Side-chain swaps in a nanobody against a rhodanese domain protein

The target is a rhodanese domain protein from Clostridium tyrobutyricum.

Target sequence: MKHFRIITDKELKKLLEGPRPPILIDVRDNDEFCKGHIKTSKNIPIEDFEDAIKKMKLNNNAIIVVYCKTGKSSLIACNILKDLGFKKIYNFRGIDNWHYKLKCN

Starting nanobody, numbered sequentially along the chain: EVQLVESGGGLVQPGGSLTLSCAASGFRVYGNTIAWYRQAPGKKRELVAGITLFGSIKYMDSVKGRFTISRDNAKNSVYLQMNSLRAEDTAVYYCARDKASLSGFSGRADSWGQGTLVTVSS

A model of the two together, with the target as the first chain:
Amino acid sequence: MKHFRIITDKELKKLLEGPRPPILIDVRDNDEFCKGHIKTSKNIPIEDFEDAIKKMKLNNNAIIVVYCKTGKSSLIACNILKDLGFKKIYNFRGIDNWHYKLKCN
Amino acid sequence: EVQLVESGGGLVQPGGSLTLSCAASGFRVYGNTIAWYRQAPGKKRELVAGITLFGSIKYMDSVKGRFTISRDNAKNSVYLQMNSLRAEDTAVYYCARDKASLSGFSGRADSWGQGTLVTVSS
Repeated sequence: MKHFRIITDKELKKLLEGPRPPILIDVRDNDEFCKGHIKTSKNIPIEDFEDAIKKMKLNNNAIIVVYCKTGKSSLIACNILKDLGFKKIYNFRGIDNWHYKLKCN
Repeated sequence: EVQLVESGGGLVQPGGSLTLSCAASGFRVYGNTIAWYRQAPGKKRELVAGITLFGSIKYMDSVKGRFTISRDNAKNSVYLQMNSLRAEDTAVYYCARDKASLSGFSGRADSWGQGTLVTVSS
């Protein structure tokens, strides 16, 4: 199993504020997402992740960053992305690594 | 297309053994919750054994110690080893992808196989 590049909150913030922001995916359940998430995140619970990603019909060169609560689900999601042929996959692991503002719904 | 195909059912005497196989296509068993259910004539479909997307395993009480669920990610398959079979284990066995929460199995899977018949009789 190859390691996915782990990204820090500083690096992620820089990517999100840059000219080509990544597709940012929160794989927690919807309740946790609504309580607070990183701005621009799409919520795709890990149980639905493979099906939902396939339906998005993304280019394999898309930059995708995934996070969850503790890092377990985000690793599973990264492996699914690898199996689907994505080339630019970043693992942010758990949301507690984010030390900037969260968006609440 | 999501598909689950069961195999390995058959006729066996009490105390015998069978291995059921569930081959998945259109999705990876890695990252998905897979469960075996069974349904005897005139009975409700019931959970037999399941393995969550995290690898946690659950068995119904009556099969604990006799049945073993396993997952082979390379073959994209899930197996149910059934030992010490009893007449009450007679049923059609279904493999299913369960969309329930990470803490449990709902019995309301979004994808089902066609089933494989297991008959335990002398």

All structures and binding outcomes here are computational predictions, and none has been measured.

The variant G31I/R97Q/S101Y is predicted to weaken binding greatly. In the starting binder, R97 in CDR3 forms a salt bridge with target D51, while G31 in CDR1 and S101 in CDR3 only graze the target. Glutamine gives up that charge pairing, and the two larger side chains may crowd the interface. The variant has no reliable pose, and the starting design remains the parent, on which further swaps are made.

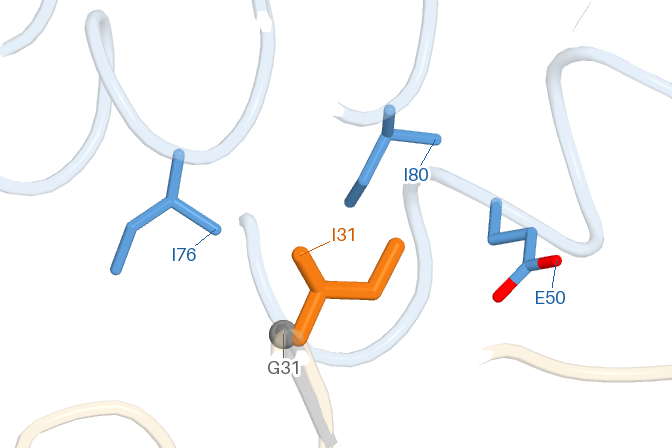
G31I is overlaid on the parent's pose near target E50, I76 and I80, with the old side chain gray, the new one orange and target residues blue. These views use one predicted model apiece and draw its polar contacts as dashes; only those that persist from model to model count as bonds in the text.

With G31L/F54Q/K99N, predicted binding is much reduced. The parent's F54, in CDR2, rests against target K72, S73 and I76, and its K99, in CDR3, pairs with target D48 and D51. The swaps remove both an aromatic surface and a positive charge, which may be why no dependable complex emerges.

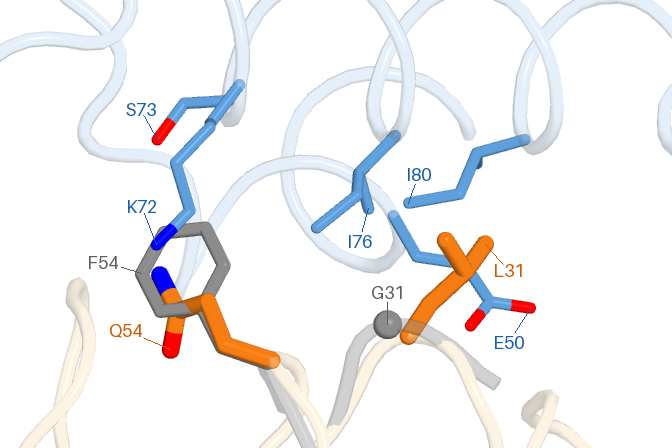
F54Q and G31L are laid onto the parent's pose beside target E50, K72, S73, I76 and I80.

R28P/R97Y/K99Y brings a large predicted loss. The backbone of binder R28, in CDR1, hydrogen-bonds to target E50, and proline has no amide hydrogen to donate. Neither tyrosine can replace a salt bridge to target D48 or D51. These causes are only inferred, as the variant's placement is uncertain.

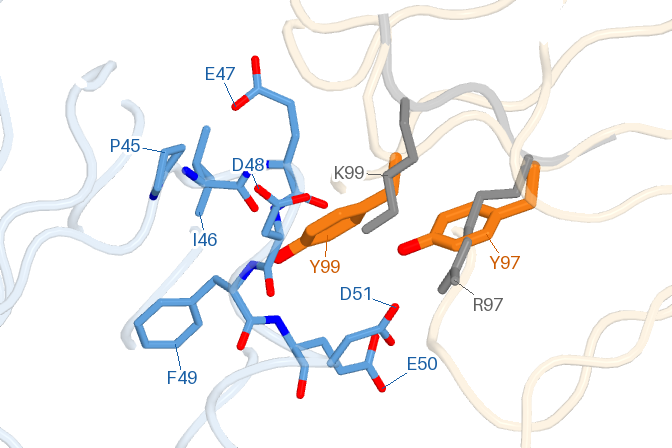
K99Y and R97Y are superimposed on the parent's pose near target E47, D48, E50 and D51.

The single CDR1 swap N32H greatly improves predicted binding. Histidine hydrogen-bonds to target E50 just as asparagine does, so the differences lie elsewhere. Binder Y30 trades its bond to the target N79 side chain for bonds to the backbone of N79 and I80, and now packs against I80. Binder L53 and K99 lose contacts with target E47. The imidazole ring may hold E50 in a geometry that seats CDR1 better against the target's helices. This variant becomes the parent.

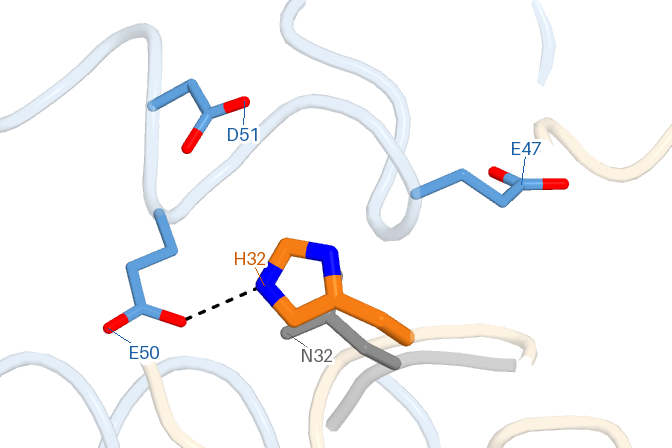
N32H is shown with target E47, E50 and D51.

H32Y/R97N/A100Y is far inferior to the new parent by the score. It replaces the histidine bonded to target E50, removes the charge facing target D51 and enlarges a CDR3 residue that only brushes target E47. With no trustworthy pose, these effects cannot be separated.

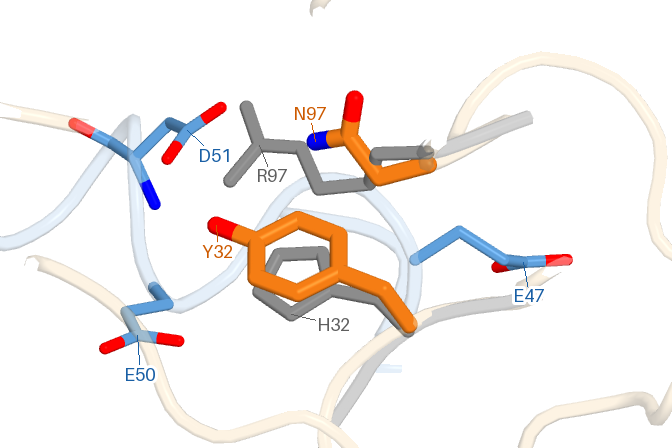
H32Y and R97N are placed on the parent's pose beside target E47, E50 and D51.

F27Y, in CDR1, is predicted to weaken binding. Either ring makes only marginal contact with target E50 and K54, and binder L53 regains its packing against target E47. The contacts do not explain the loss.

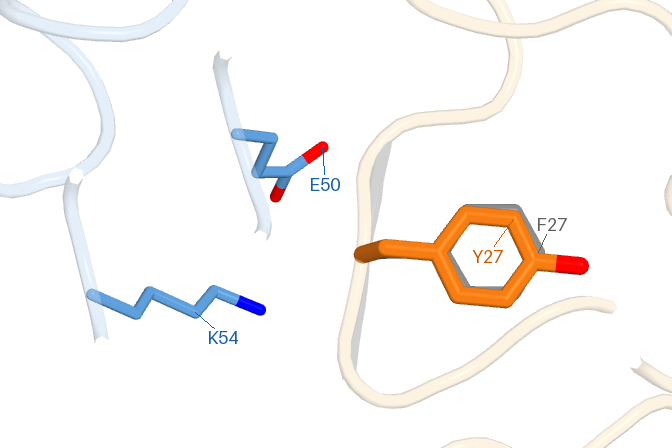
F27Y appears next to target E50 and K54.

For L53Y/F54Q/R97K, predicted binding is much weaker. In the parent, L53 and F54 of CDR2 together cover target I46 and I76, and more polar replacements probably suit these isoleucines less well. Lysine keeps the charge facing target D51 but lacks arginine's reach and forked hydrogen bonding. The variant cannot be placed with confidence.

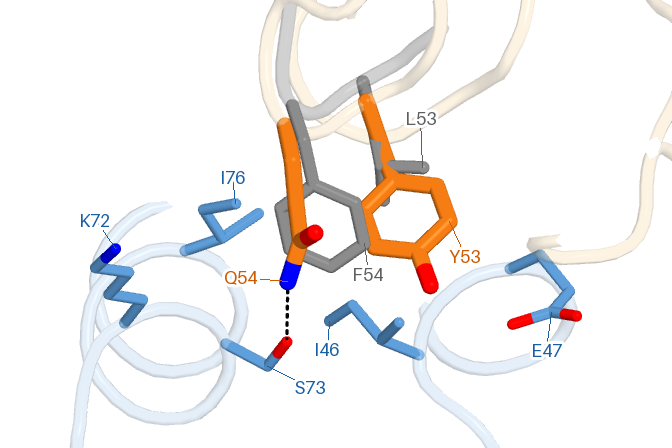
L53Y and F54Q are drawn with target I46, E47, K72, S73 and I76.

R28S/Y30V/R97Y sharply reduces predicted binding. In this parent, R28 forms a salt bridge with target D83, while Y30 hydrogen-bonds to the same aspartate and lies along target I76, N79 and I80. Serine and valine are probably too short to do either job, and the charge paired with target D51 goes too. No reliable pose results.

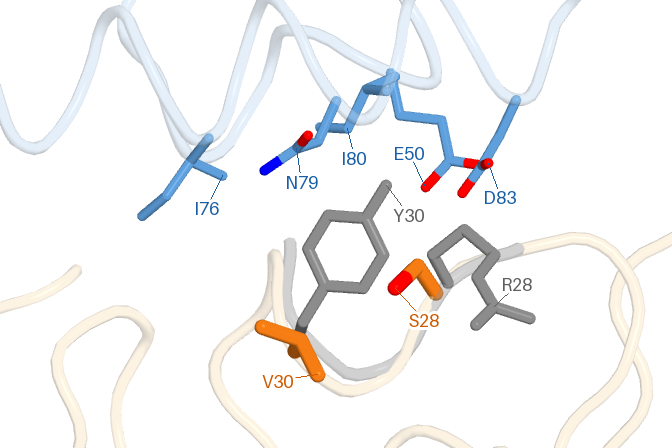
Y30V and R28S are overlaid on the parent's pose near target E50, I76, N79, I80 and D83.

R28N/Y30F/F54S gives a large predicted loss. Binder N28 keeps the backbone bond to target E50 and adds further contact there, but lets go of target D83. F30 retains the packing on target I76, N79 and I80 yet makes none of tyrosine's hydrogen bonds. In CDR2, S54 has no lasting contact and L53 leaves target I76. The missing hydroxyl, salt bridge and CDR2 ring could each contribute.

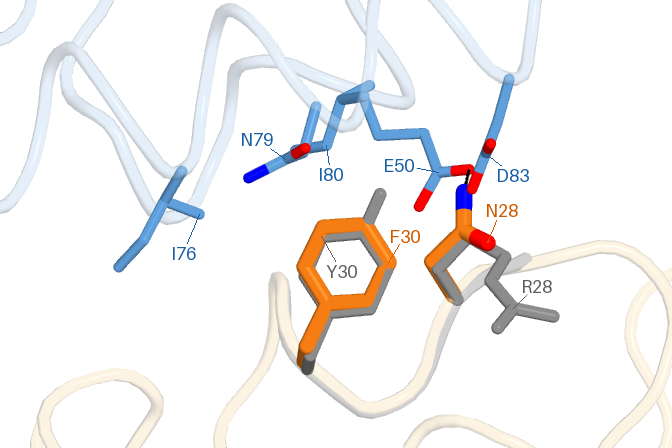
Y30F and R28N are shown among target E50, I76, N79, I80 and D83.

With G31Y alone, predicted binding is weaker. Where glycine scarcely meets the target, tyrosine packs against target N79, I80 and D83 and hydrogen-bonds to D83 and the N79 backbone. However, binder R28 loses its salt bridge, and Y30 loses both its packing on target I76 and its own bond to the N79 backbone. The new ring appears to compete for a surface its neighbours already use.

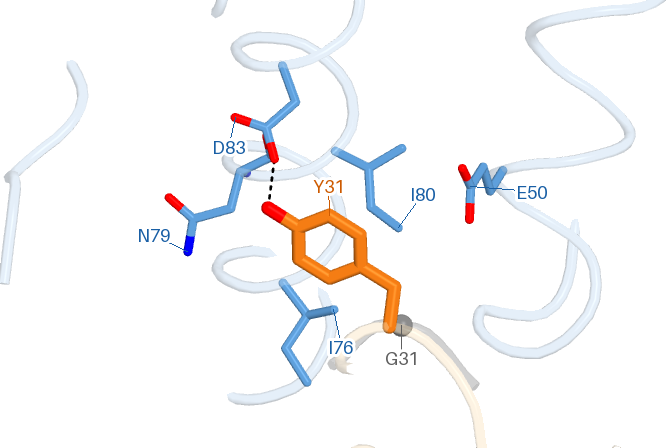
G31Y is seen with target E50, I76, N79, I80 and D83.

Y30H/F54Y/L102H is far inferior by the score. The shorter H30 only skims the target stretch from I76 to D83, where tyrosine packs and hydrogen-bonds. Binder Y54 stays against target I76 and bonds to S73, but no longer packs on K72. Position 102 in CDR3 remains peripheral. The loss of Y30 is a likely cause, though it is not isolated.

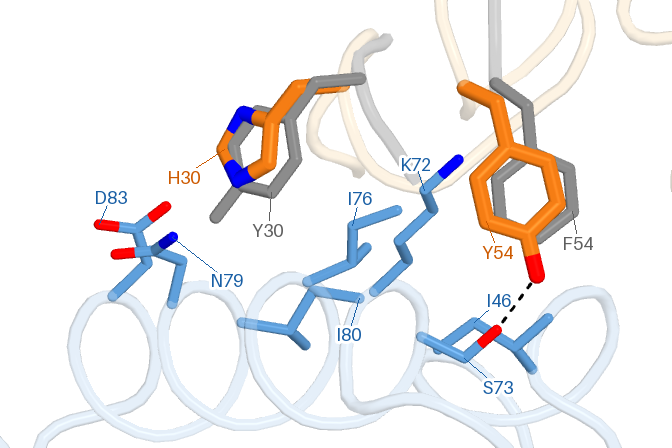
Y30H and F54Y appear with target K72, S73, I76, N79, I80 and D83.

R28D/Y30R/F54L is predicted to weaken binding severely. Aspartate puts a like charge where the parent's R28 pairs with target D83, and both aromatic rings that lie on target I76 are gone. An arginine at binder position 30 could in principle pair with D83, but no credible pose supports this.

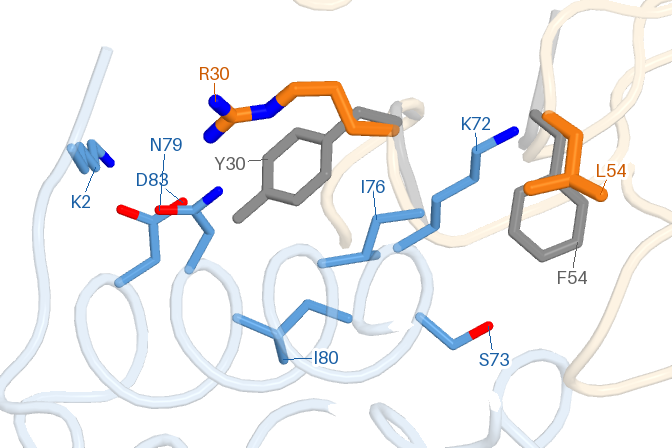
Y30R and F54L are laid onto the parent's pose near target K72, S73, I76, N79, I80 and D83.

G31A/A100G/S101K yields a predicted gain. Binder A31 packs against target E50 and I80, suggesting that a methyl group fills a small gap without displacing its neighbours as tyrosine does. G100 and K101 in CDR3 make no persistent contact, although altered flexibility or added positive charge near an acidic surface might help. All three swaps pass into the new parent.

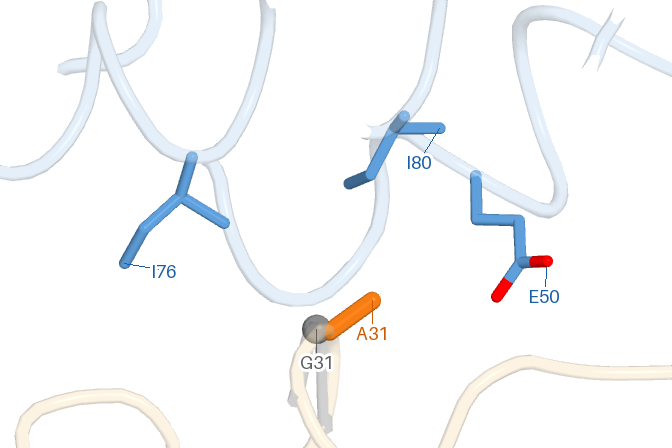
G31A is shown beside target E50, I76 and I80.

With A31G/H32Y/F54L, predicted binding is greatly reduced. The return to glycine removes the methyl packing, and binder L54 reaches target K72 but not S73 or I76. Y32 packs on target E50 and hydrogen-bonds to both E50 and D51. These extra contacts apparently fail to offset the lost packing, or carry a cost of their own.

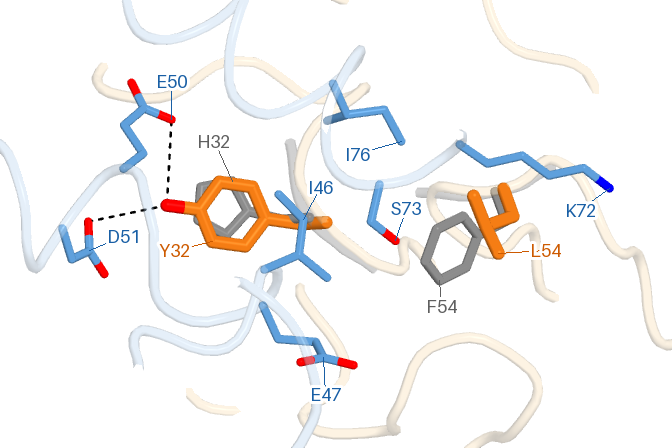
H32Y and F54L are drawn with target E50, D51, K72, S73 and I76.

R28L/Y30N/A31L leads to much weaker predicted binding. The parent's Y30 spans target I76, N79, I80 and D83, more surface than asparagine could cover, and leucine may overfill the space occupied by A31. The charge facing target D83 also disappears, but the pose is too uncertain to show what matters most.

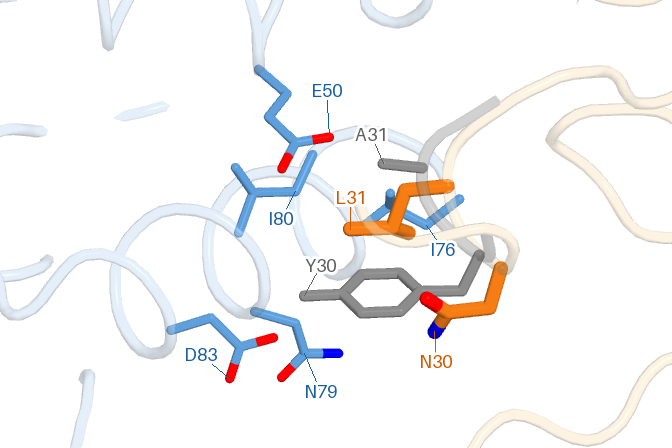
Y30N and A31L are superimposed on the parent's pose near target E50, I76, N79, I80 and D83.

F27Y/Y30M/R97K produces a large predicted loss. Methionine is hydrophobic but cannot reproduce the hydrogen bonds from binder Y30 to target N79, I80 and D83. F27Y is unfavorable alone in an earlier parent, and lysine may hold target D51 less well than arginine. The modelled complex is unreliable.

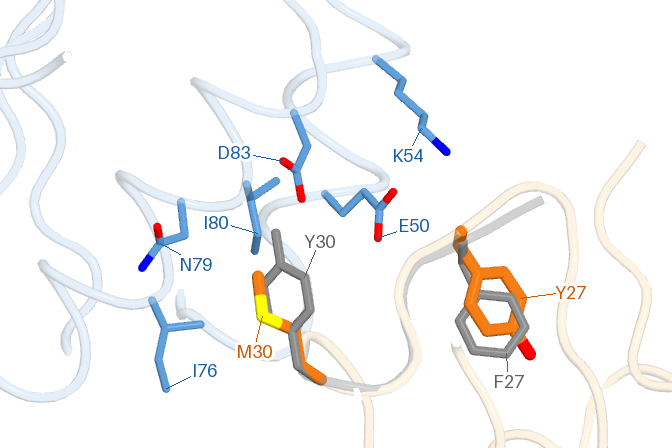
Y30M and F27Y are seen with target E50, K54, I76, N79, I80 and D83.

R28L/S103V/A109V is predicted to strengthen binding. Binder L28 gives up the salt bridge to target D83, keeps the backbone bond and packing at E50, and adds packing against I80 and D83. Binder A31 no longer packs on E50. Nonpolar contact thus seems able to replace the charge pair, which suggests that the earlier loss involving R28L comes from its companion swaps. The two CDR3 valines have no stable contact with the target, though an indirect contribution is possible. This variant becomes the parent.

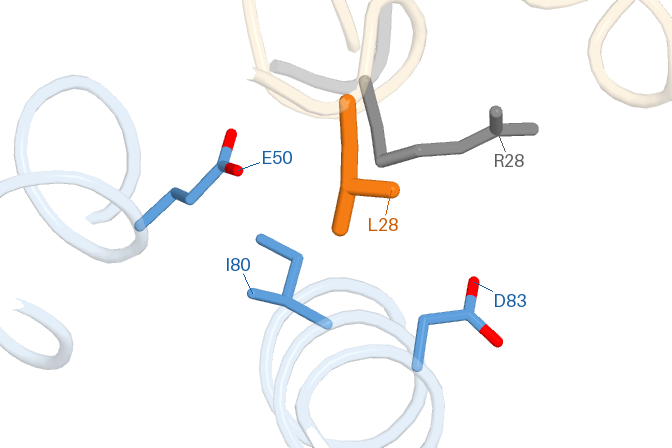
R28L appears beside target E50, I80 and D83.

Y30D/F54I/R97K is far inferior by the score. Aspartate removes the ring at binder position 30 and would bring negative charge toward target D83. Branched isoleucine may fit target K72 and I76 less well than a flat phenyl ring, and the partner of target D51 is shortened. No convincing pose is found.

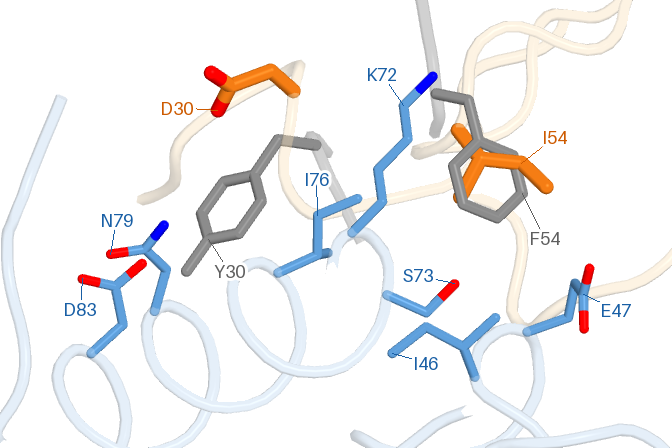
Y30D and F54I are shown with target K72, S73, I76, N79 and D83.

The best design overall carries R28L/G31A/N32H/A100G/S101K/S103V/A109V. Its interface is modelled with confidence, and its predicted binding is much stronger than that of the starting nanobody.

Final sequence: EVQLVESGGGLVQPGGSLTLSCAASGFLVYAHTIAWYRQAPGKKRELVAGITLFGSIKYMDSVKGRFTISRDNAKNSVYLQMNSLRAEDTAVYYCARDKGKLVGFSGRVDSWGQGTLVTVSS

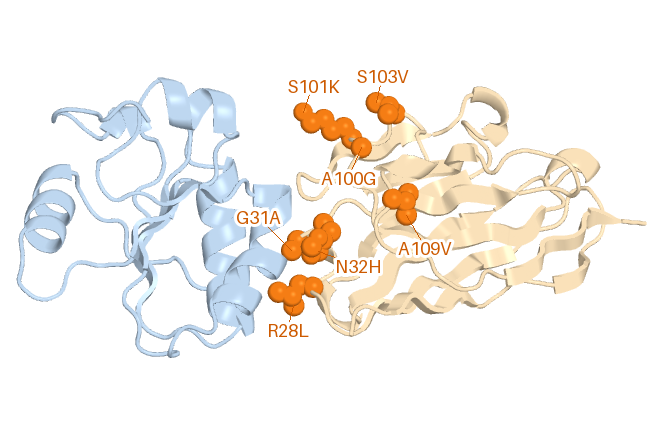
The whole final complex is shown with the target pale blue, the binder pale orange and the side chains that differ from the start as orange spheres.

The predictions favor a binder that covers the target's exposed isoleucines and offers hydrogen bonds or positive charge to the acidic residues beside them. CDR1 carries much of this interface. Tyrosine is preferred at binder position 30, where it combines packing with hydrogen bonds to target N79, I80 and D83. Histidine at 32, bonded to target E50, is the only swap shown to give a predicted gain by itself. A small alanine at 31 and a leucine at 28 both pack against target I80, although each arrives with other swaps. The backbone at binder positions 26 and 28 bonds to target K54 and E50, respectively.

Outside CDR1, the favored design keeps L53 against target I46 and F54 against target K72 and I76, with R97 paired to target D51 and K99 to target D48. Every variant that replaces Y30, F54 or R97 suffers a large predicted loss, even with a similar side chain, though none tests these positions alone. The predictions also argue against bulk at position 31, tyrosine at 27 and acidic side chains facing target D83, and against new contacts that come at the expense of those made by Y30.